# Reading the interface between a minibinder and Erg28

A lone glutamate lies among three tryptophans at one end of a largely hydrophobic site on Erg28, an ergosterol biosynthesis protein from Eurotiomycetidae fungi. Facing this site is a 64-residue minibinder with two helices joined by a loop. All structures and outcomes here are computed rather than measured, with effects on binding judged from models of the complex.

Target sequence: MLSLPPFEGFLPQWLVLVSVVSAANSLQAYRSEAYAAELYNGRTPEGYVYTNPLSSRTFGTWTFLSAVIRFYAAYNINNPAVYDLALWTFGIALVHFVGELVKGSARLRGRFVSPLLVASSTLTWMFWERAWYLSA

Starting binder sequence: SDYEKAKAERRARFIRFHMKLAVAIAEDWPDDGPAGEIIGALASRFVSNALKKSSSRVVELFNA

Predicted complex (target, then binder):
């Protein structure tokens, strides 16, 4: 079993969970476009799916980069540079998902809801506790 | 004070939210191999540690 981060508070353990979920989603996105199509669950005006094999793999590539950064932050939570890099991954994800909601390529239901919640709640959590984790 | 009680309640509900989200992520994960097992174990450890180390209010809210 993976050794959990030794730090106080619950954010590092949450980051480990989210990083592994992100890595697993990246692998799914490379294996097929099914997950990405369920995530980006909108339709064009003509009724077509927005996802294709390349867009699915592109999603997989940034999600994996995010997973690596988040995993490093879980085990380096007191390092301001690493902490802020992980913070950026949630900020970027939030902006992206809200943007796709506004563009209509995603709807606020189904598989889209979880990553939107994770991005927004974790971003909030990291802003809220930043001073606490970095003040030591 | 009423302000301090409101802050504590908000923090307790925030922790409960992430505990519930962790459970939902693990339960909704397609059960098709080692990724699902790892995610389930991590979610379980997160919830268990939060229950052991959190205020009685968080435990109340999670079990409600």
């Amino acid at each position: 079993m993976l050794s959990l981060p030794p730090f106080e508070g619950f954010l590092p353990q949450w980051l480990v969970l989210v990083s592994v979920v992100s890595a697993a989603n990246s692998l799914q996105a490379y294996r097929s476009e099914a997950y990405a199509a369920e995530l980006y669950n909108g339709r064009t005006p003509e009724g077509y799916v927005y996802t294709n094999p390349l867009s699915s793999r592109t999603f997989g590539t940034w999600t994996f980069l995010s997973a690596v950064i988040r995993f490093y932050a879980a085990y380096n939570i007191n390092n301001p540079a690493v902490y802020d890099l992980a913070l950026w991954t949630f900020g970027i994800a939030l902006v992206h998902f809200v943007g796709e909601l506004v563009k209509g390529s995603a709807r606020l239901r189904g598989r889209f809801v979880s990553p939107l919640l994770v991005a927004s709640s974790t971003l909030t959590w990291m802003f809220w506790e930043r001073a606490w984790y970095l003040s030591a | 004070s009423d302000y301090e009680k409101a802050k504590a309640e908000r923090r307790a509900r925030f922790i409960r939210f992430h505990m519930k989200l962790a459970v939902a992520i693990a339960e909704d994960w397609p059960d098709d191999g080692p990724a699902g097992e790892i995610i389930g174990a991590l979610a379980s450890r997160f919830v268990s540690n939060a229950l052991k180390k959190s205020s009685s209010r968080v435990v109340e809210l999670f079990n409600a």

Every substitution is in the binder. Each variant is made from the best design so far and compared with it, and its substitutions are carried forward only if it ranks higher.

## The connecting loop and the helix faces

What happens when the loop takes two substitutions, tryptophan 29 to leucine and alanine 35 to tyrosine?

Result: The modelled interaction gets much weaker. Binder Trp29 rests against target Ala24 and Asn25, whereas leucine finds no steady partner. The new tyrosine meets target Ala24 and hydrogen-bonds to target Gln28. Losing the broad ring at 29 may outweigh those gains, though the two effects cannot be separated.

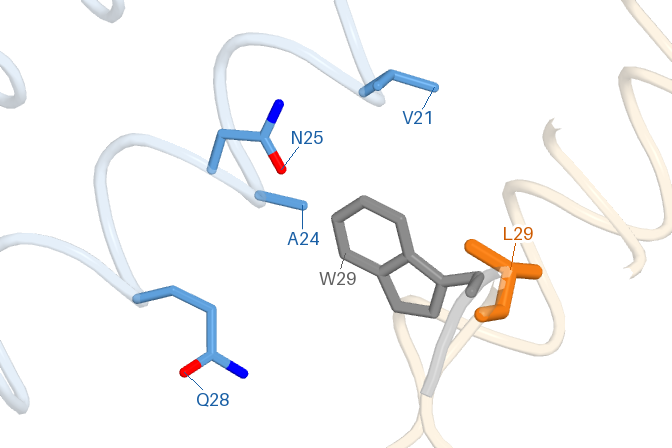
Tryptophan 29 to leucine, with the old side chain gray, the new one orange, and target Val21, Ala24, Asn25 and Gln28 blue. In every panel, a dashed line is a polar contact in that particular model; a bond that most other predictions lack is treated as absent in the text.

What does alanine 50 to leucine do in the second helix?

Result: Predicted affinity decreases sharply. Both side chains touch target Phe10, so the larger one gains no new partner. A methyl group probably fits this spot where a branched chain crowds it.

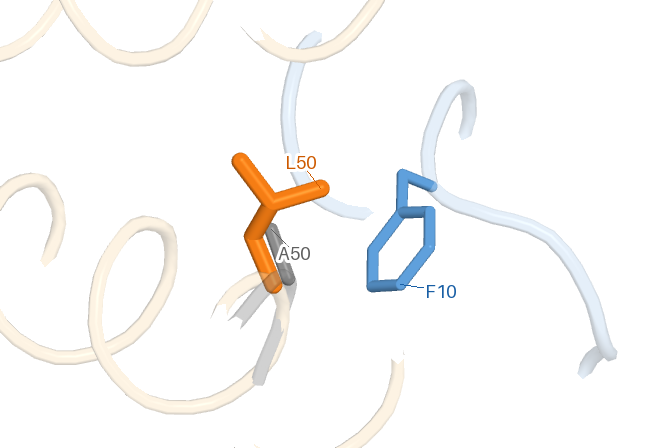
Alanine 50 to leucine beside target Phe10.

How about arginine 10 to proline in the first helix, with tryptophan 29 to phenylalanine?

Result: The predicted effect is roughly neutral. Neither residue at binder position 10 has a steady target contact. Phenylalanine loses target Asn25 but keeps Ala24, suggesting that a smaller aromatic ring can serve.

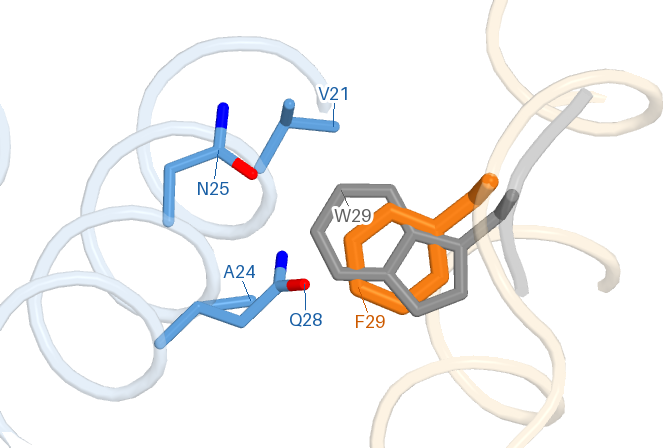
Tryptophan 29 to phenylalanine near target Val21, Ala24, Asn25 and Gln28.

What if the second helix takes alanine 41 to threonine and leucine 42 to methionine?

Result: Predicted affinity hardly moves. Threonine makes no lasting contact, while methionine, hydrophobic like leucine, retains target Val16 and Val20 but loses Leu17. Binder Arg45 gains a hydrogen bond to the backbone of target Leu2.

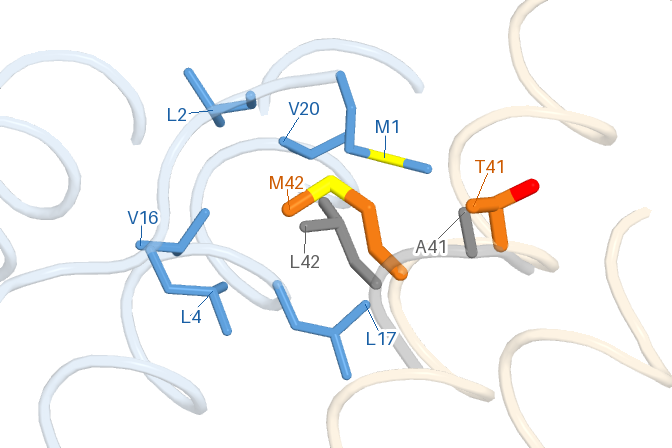
Leucine 42 to methionine and alanine 41 to threonine, with target residues including Leu2, Val16, Leu17 and Val20.

What follows from one substitution in each helix, phenylalanine 14 to isoleucine and asparagine 49 to tyrosine?

Result: The modelled interaction stays about as strong. Isoleucine still lies against target Trp125 and Trp128, so an aromatic ring seems optional there. Tyrosine gives up the hydrogen bond to target Gln13 but still touches it, and adds target Phe10.

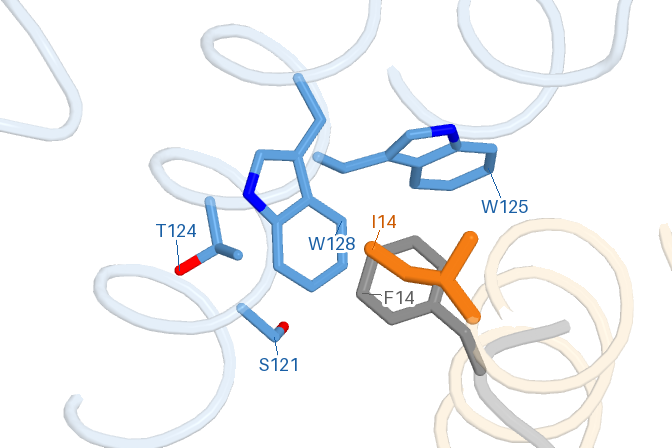
Phenylalanine 14 to isoleucine beside target Ser121, Thr124, Trp125 and Trp128.

## The loop and its flanks

How does the binder fare with tryptophan 29 to methionine and, in the second helix, isoleucine 38 to tryptophan?

Result: The predicted effect is negative. Methionine only grazes the target around Ala24 and Asn25, while binder Trp38 makes fuller contact with target Val20. As with leucine, a side chain without a ring may cover this patch poorly, although the bulk at 38 could also cost something.

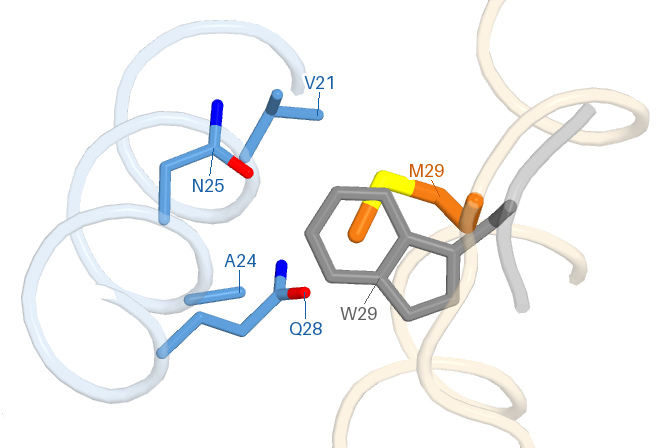
Tryptophan 29 to methionine near target Val21, Ala24, Asn25 and Gln28.

What about aspartate 28 to glutamate, at the end of the first helix, with alanine 35 to tryptophan?

Result: Predicted affinity increases, and both substitutions are carried forward. Aspartate only brushes target Arg111, whereas glutamate, one carbon longer, hydrogen-bonds to target Ser114. Tryptophan turns a faint touch on target Ala24 into hydrophobic contact with target Val20, Ala24 and Leu27, and binder Trp29 adds target Gln28. Either substitution, or both, could be responsible.

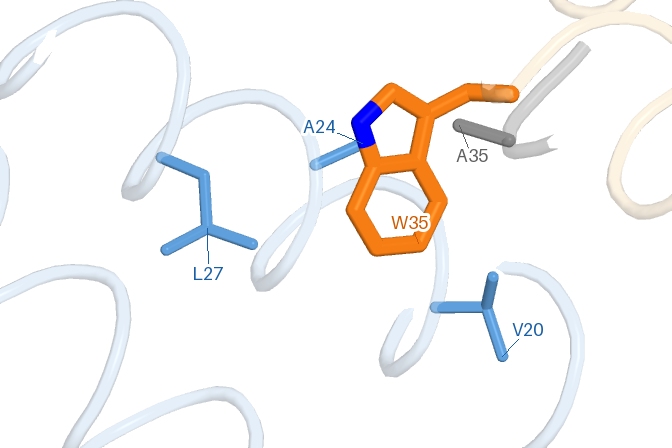
Alanine 35 to tryptophan beside target Val20, Ala24 and Leu27.

## The first helix and the loop

Where do phenylalanine 14 to tyrosine and, in the second helix, lysine 53 to isoleucine lead?

Result: The modelled interaction gets weaker. Tyrosine keeps target Thr124, Trp125 and Trp128, and isoleucine keeps target Phe10. Binder Asn49 loses its packing against target Gln13, but the contacts offer no clear explanation.

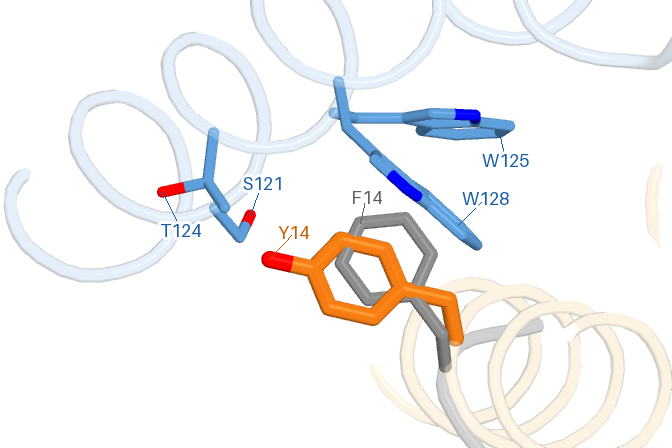
Phenylalanine 14 to tyrosine beside target Ser121, Thr124, Trp125 and Trp128.

What does tryptophan 29 to phenylalanine do on its own?

Result: Predicted affinity is essentially unchanged. The ring keeps target Ala24 and trades target Asn25 and Gln28 for Val21. A flat aromatic face seems to matter more than contact with those two polar residues.

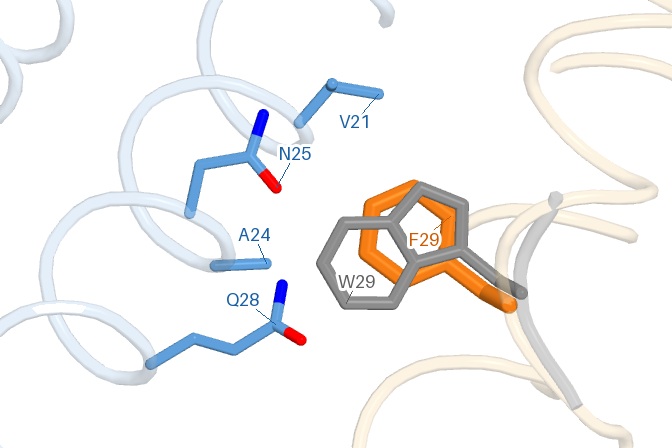
Tryptophan 29 to phenylalanine, with target Val21, Ala24, Asn25 and Gln28.

What happens with arginine 11 to isoleucine in the first helix, plus tryptophan 35 to isoleucine?

Result: The predicted effect is strongly negative. Binder position 11 loses its salt bridge to target Glu129, the site's lone glutamate. Isoleucine at 35 leaves target Val20 and only skims Ala24 and Leu27, and binder Trp29 loses target Asn25. A new backbone hydrogen bond between binder Glu28 and target Arg111 apparently cannot compensate.

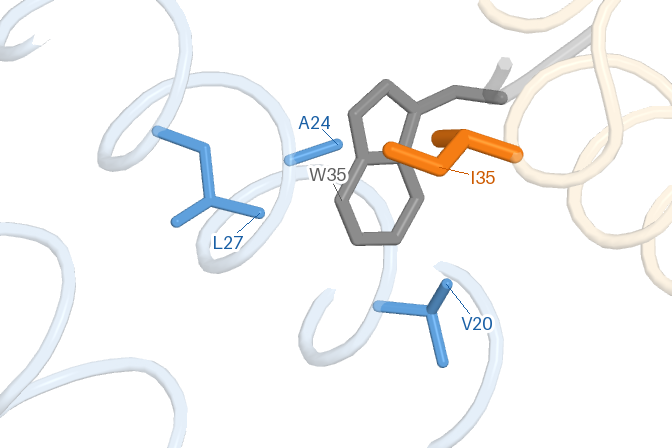
Tryptophan 35 to isoleucine near target Val20, Ala24 and Leu27.

And if the first helix takes phenylalanine 17 to tyrosine and glutamate 28 to leucine?

Result: The modelled interaction becomes far weaker. Tyrosine stays against target Ser121, but leucine cannot hydrogen-bond to target Ser114. Nearby, binder Ile25 loses target Val21, and binder Trp29 trades target Gln28 for Val21. The missing hydrogen bond is a plausible cause, though the added hydroxyl may contribute.

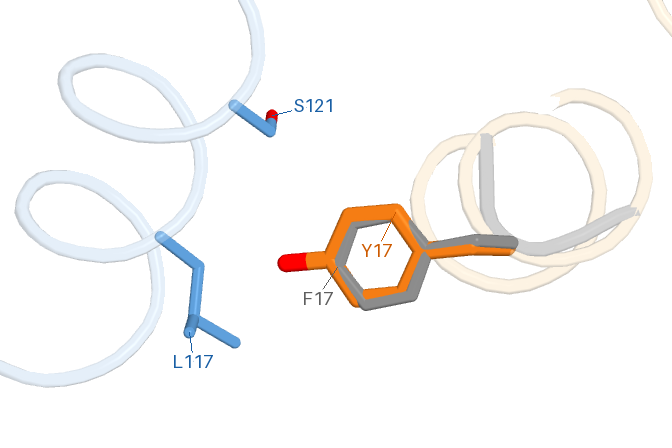
Phenylalanine 17 to tyrosine beside target Leu117 and Ser121.

What comes of phenylalanine 14 to methionine with tryptophan 35 to alanine?

Result: Predicted affinity holds about level. Methionine keeps target Trp125 and Trp128 while losing Thr124, and alanine retains only a faint touch on target Ala24. The large ring at 35 thus looks dispensable, which points to binder Glu28 in the earlier gain and to the Arg11 salt bridge in the double-isoleucine loss.

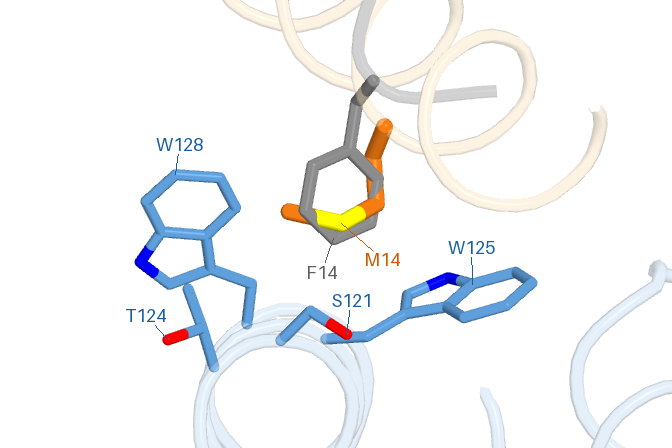
Phenylalanine 14 to methionine beside target Ser121, Thr124, Trp125 and Trp128.

## The aromatic contacts and the charged edges

How does the second helix respond to arginine 45 to phenylalanine and phenylalanine 46 to tryptophan?

Result: Predicted affinity decreases greatly. Position 45 still meets target Leu4, and tryptophan keeps target Phe10, Gln13, Trp14 and Trp125, adding a hydrogen bond to the Phe10 backbone. However, binder Leu42 loses target Val16 and Leu17, and binder Trp35 loses target Val20. The new rings may push the neighbouring surfaces apart.

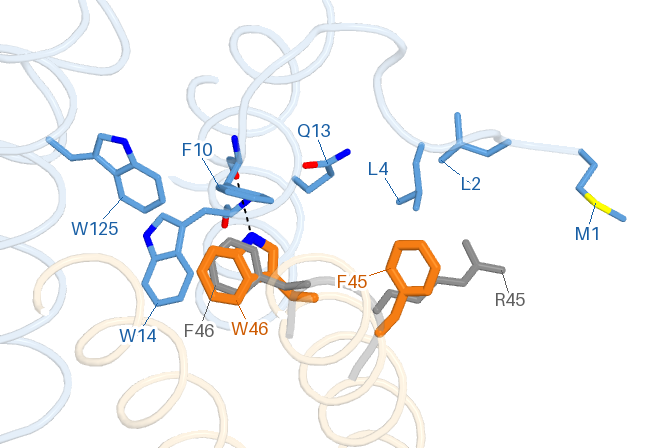
Phenylalanine 46 to tryptophan and arginine 45 to phenylalanine, with target residues including Leu4, Phe10, Gln13, Trp14 and Trp125.

What does tryptophan 35 to glutamate do by itself?

Result: The predicted effect is close to neutral. Glutamate keeps target Ala24 and exchanges target Val20 and Leu27 for a salt bridge with target Arg31. This loop position appears to accept quite different chemistry.

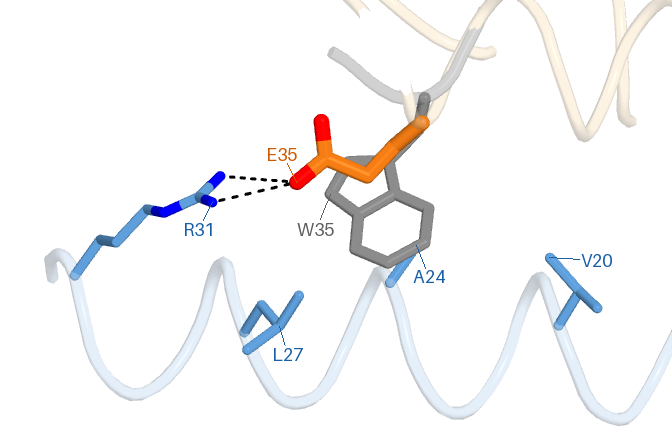
Tryptophan 35 to glutamate near target Val20, Ala24, Leu27 and Arg31.

What about arginine 11 to valine with phenylalanine 17 to tryptophan?

Result: The modelled interaction weakens. Tryptophan reaches target Leu117 as well as Ser121, and binder Ile15 gains target Trp125, but valine cannot pair with target Glu129. Both variants that remove this salt bridge do worse, which suggests that it matters, although neither isolates it.

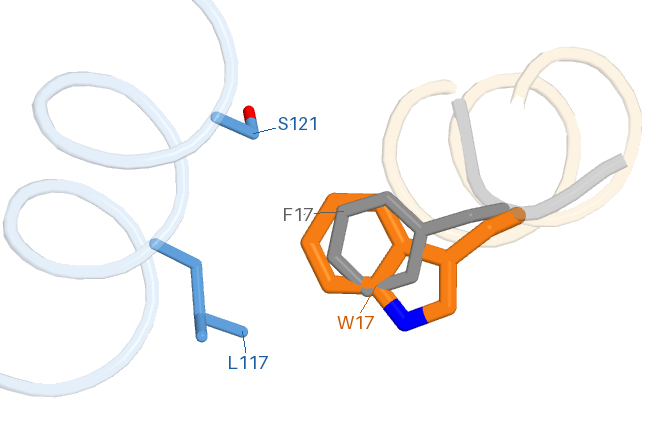
Phenylalanine 17 to tryptophan beside target Leu117 and Ser121.

How do glutamate 28 to aspartate and phenylalanine 46 to leucine fare together?

Result: The predicted effect is negative. The shorter acid loses the hydrogen bond to target Ser114, and leucine exchanges target Trp125 for Leu17. Binder Ile25 also loses target Val21, and binder Trp29 loses target Asn25 and Gln28. Similar shifts accompany leucine at 28, so glutamate may help position this end of the helix.

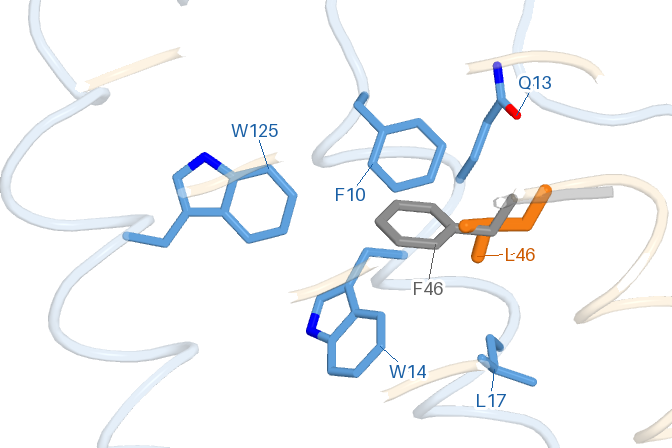
Phenylalanine 46 to leucine among target Phe10, Gln13, Trp14, Leu17 and Trp125.

## Around the rim of the interface

What happens with isoleucine 25 to valine in the first helix and serine 54 to glycine just beyond the second?

Result: The modelled interaction gets stronger, and both substitutions are kept. Valine touches target Val21 as isoleucine does, and glycine, like serine, only grazes target Phe10. Binder Asn49 gains target Phe10 but loses its hydrogen bond to target Gln13. These contacts leave the improvement unexplained.

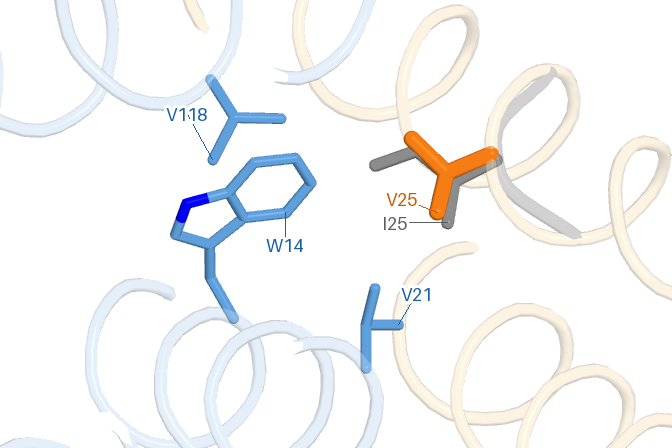
Isoleucine 25 to valine near target Trp14, Val21 and Val118.

What if the loop combines tryptophan 29 to phenylalanine with tryptophan 35 to glutamate?

Result: Predicted affinity stays much the same. Phenylalanine again trades target Asn25 and Gln28 for Val21, and glutamate again replaces hydrophobic contacts with a salt bridge to target Arg31. The best design so far keeps both tryptophans.

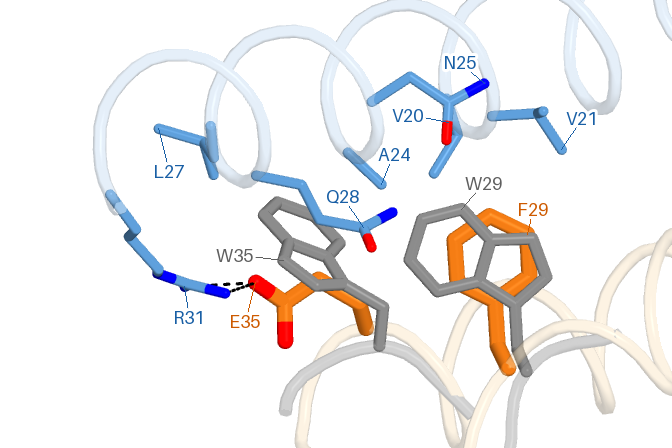
Tryptophan 29 to phenylalanine and tryptophan 35 to glutamate, with target residues including Val21, Ala24 and Arg31.

What does arginine 10 to threonine do in the first helix?

Result: The predicted effect is positive, and the substitution is kept. Arginine has no steady partner, whereas threonine rests against target Trp128, perhaps because its short, methyl-bearing side chain sits well on the ring. Elsewhere, binder Ala22 gains target Trp14, binder Asn49 trades its packing for the hydrogen bond to target Gln13, and binder Phe46 loses target Trp125.

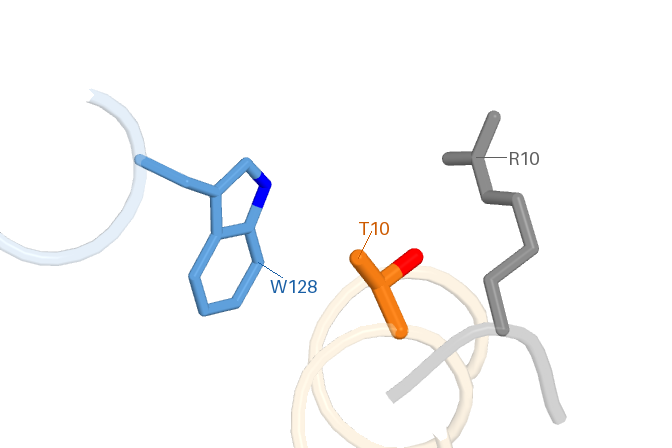
Arginine 10 to threonine beside target Trp128.

## The whole interface

The best design overall carries arginine 10 to threonine, isoleucine 25 to valine, aspartate 28 to glutamate, alanine 35 to tryptophan and serine 54 to glycine. Its modelled interaction is far stronger than that of the starting binder, and its interface is predicted with confidence.

Final binder sequence: SDYEKAKAETRARFIRFHMKLAVAVAEEWPDDGPWGEIIGALASRFVSNALKKGSSRVVELFNA

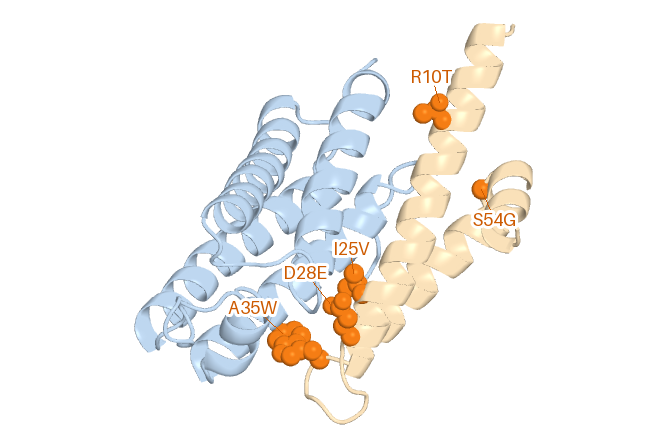
The final complex, with the target pale blue, the binder pale orange and side chains that differ from the start as orange spheres.

So what does this target want from a binder? The predictions favor a closely fitted hydrophobic face with polar contacts at its ends. In the middle, binder His18, Leu21 and Phe46 gather around target Trp14, and binder Leu42 covers target Val16, Leu17 and Val20. At the ends, paired substitutions suggest keeping binder Arg11 for target Glu129 and binder Glu28 for target Ser114.

The predictions also favor threonine at binder position 10, an aromatic ring at 29, a small side chain at 50, and Val25 with Gly54 as a pair. Position 14 accepts phenylalanine, isoleucine or methionine, and position 35 accepts tryptophan, alanine or glutamate.

The clearest thing to avoid is leucine at binder position 50. With less certainty, the models disfavor removing the charge at 11, shortening or removing the acid at 28, losing the ring at 29, putting tyrosine at 14 or 17, and resizing the side chain at 46.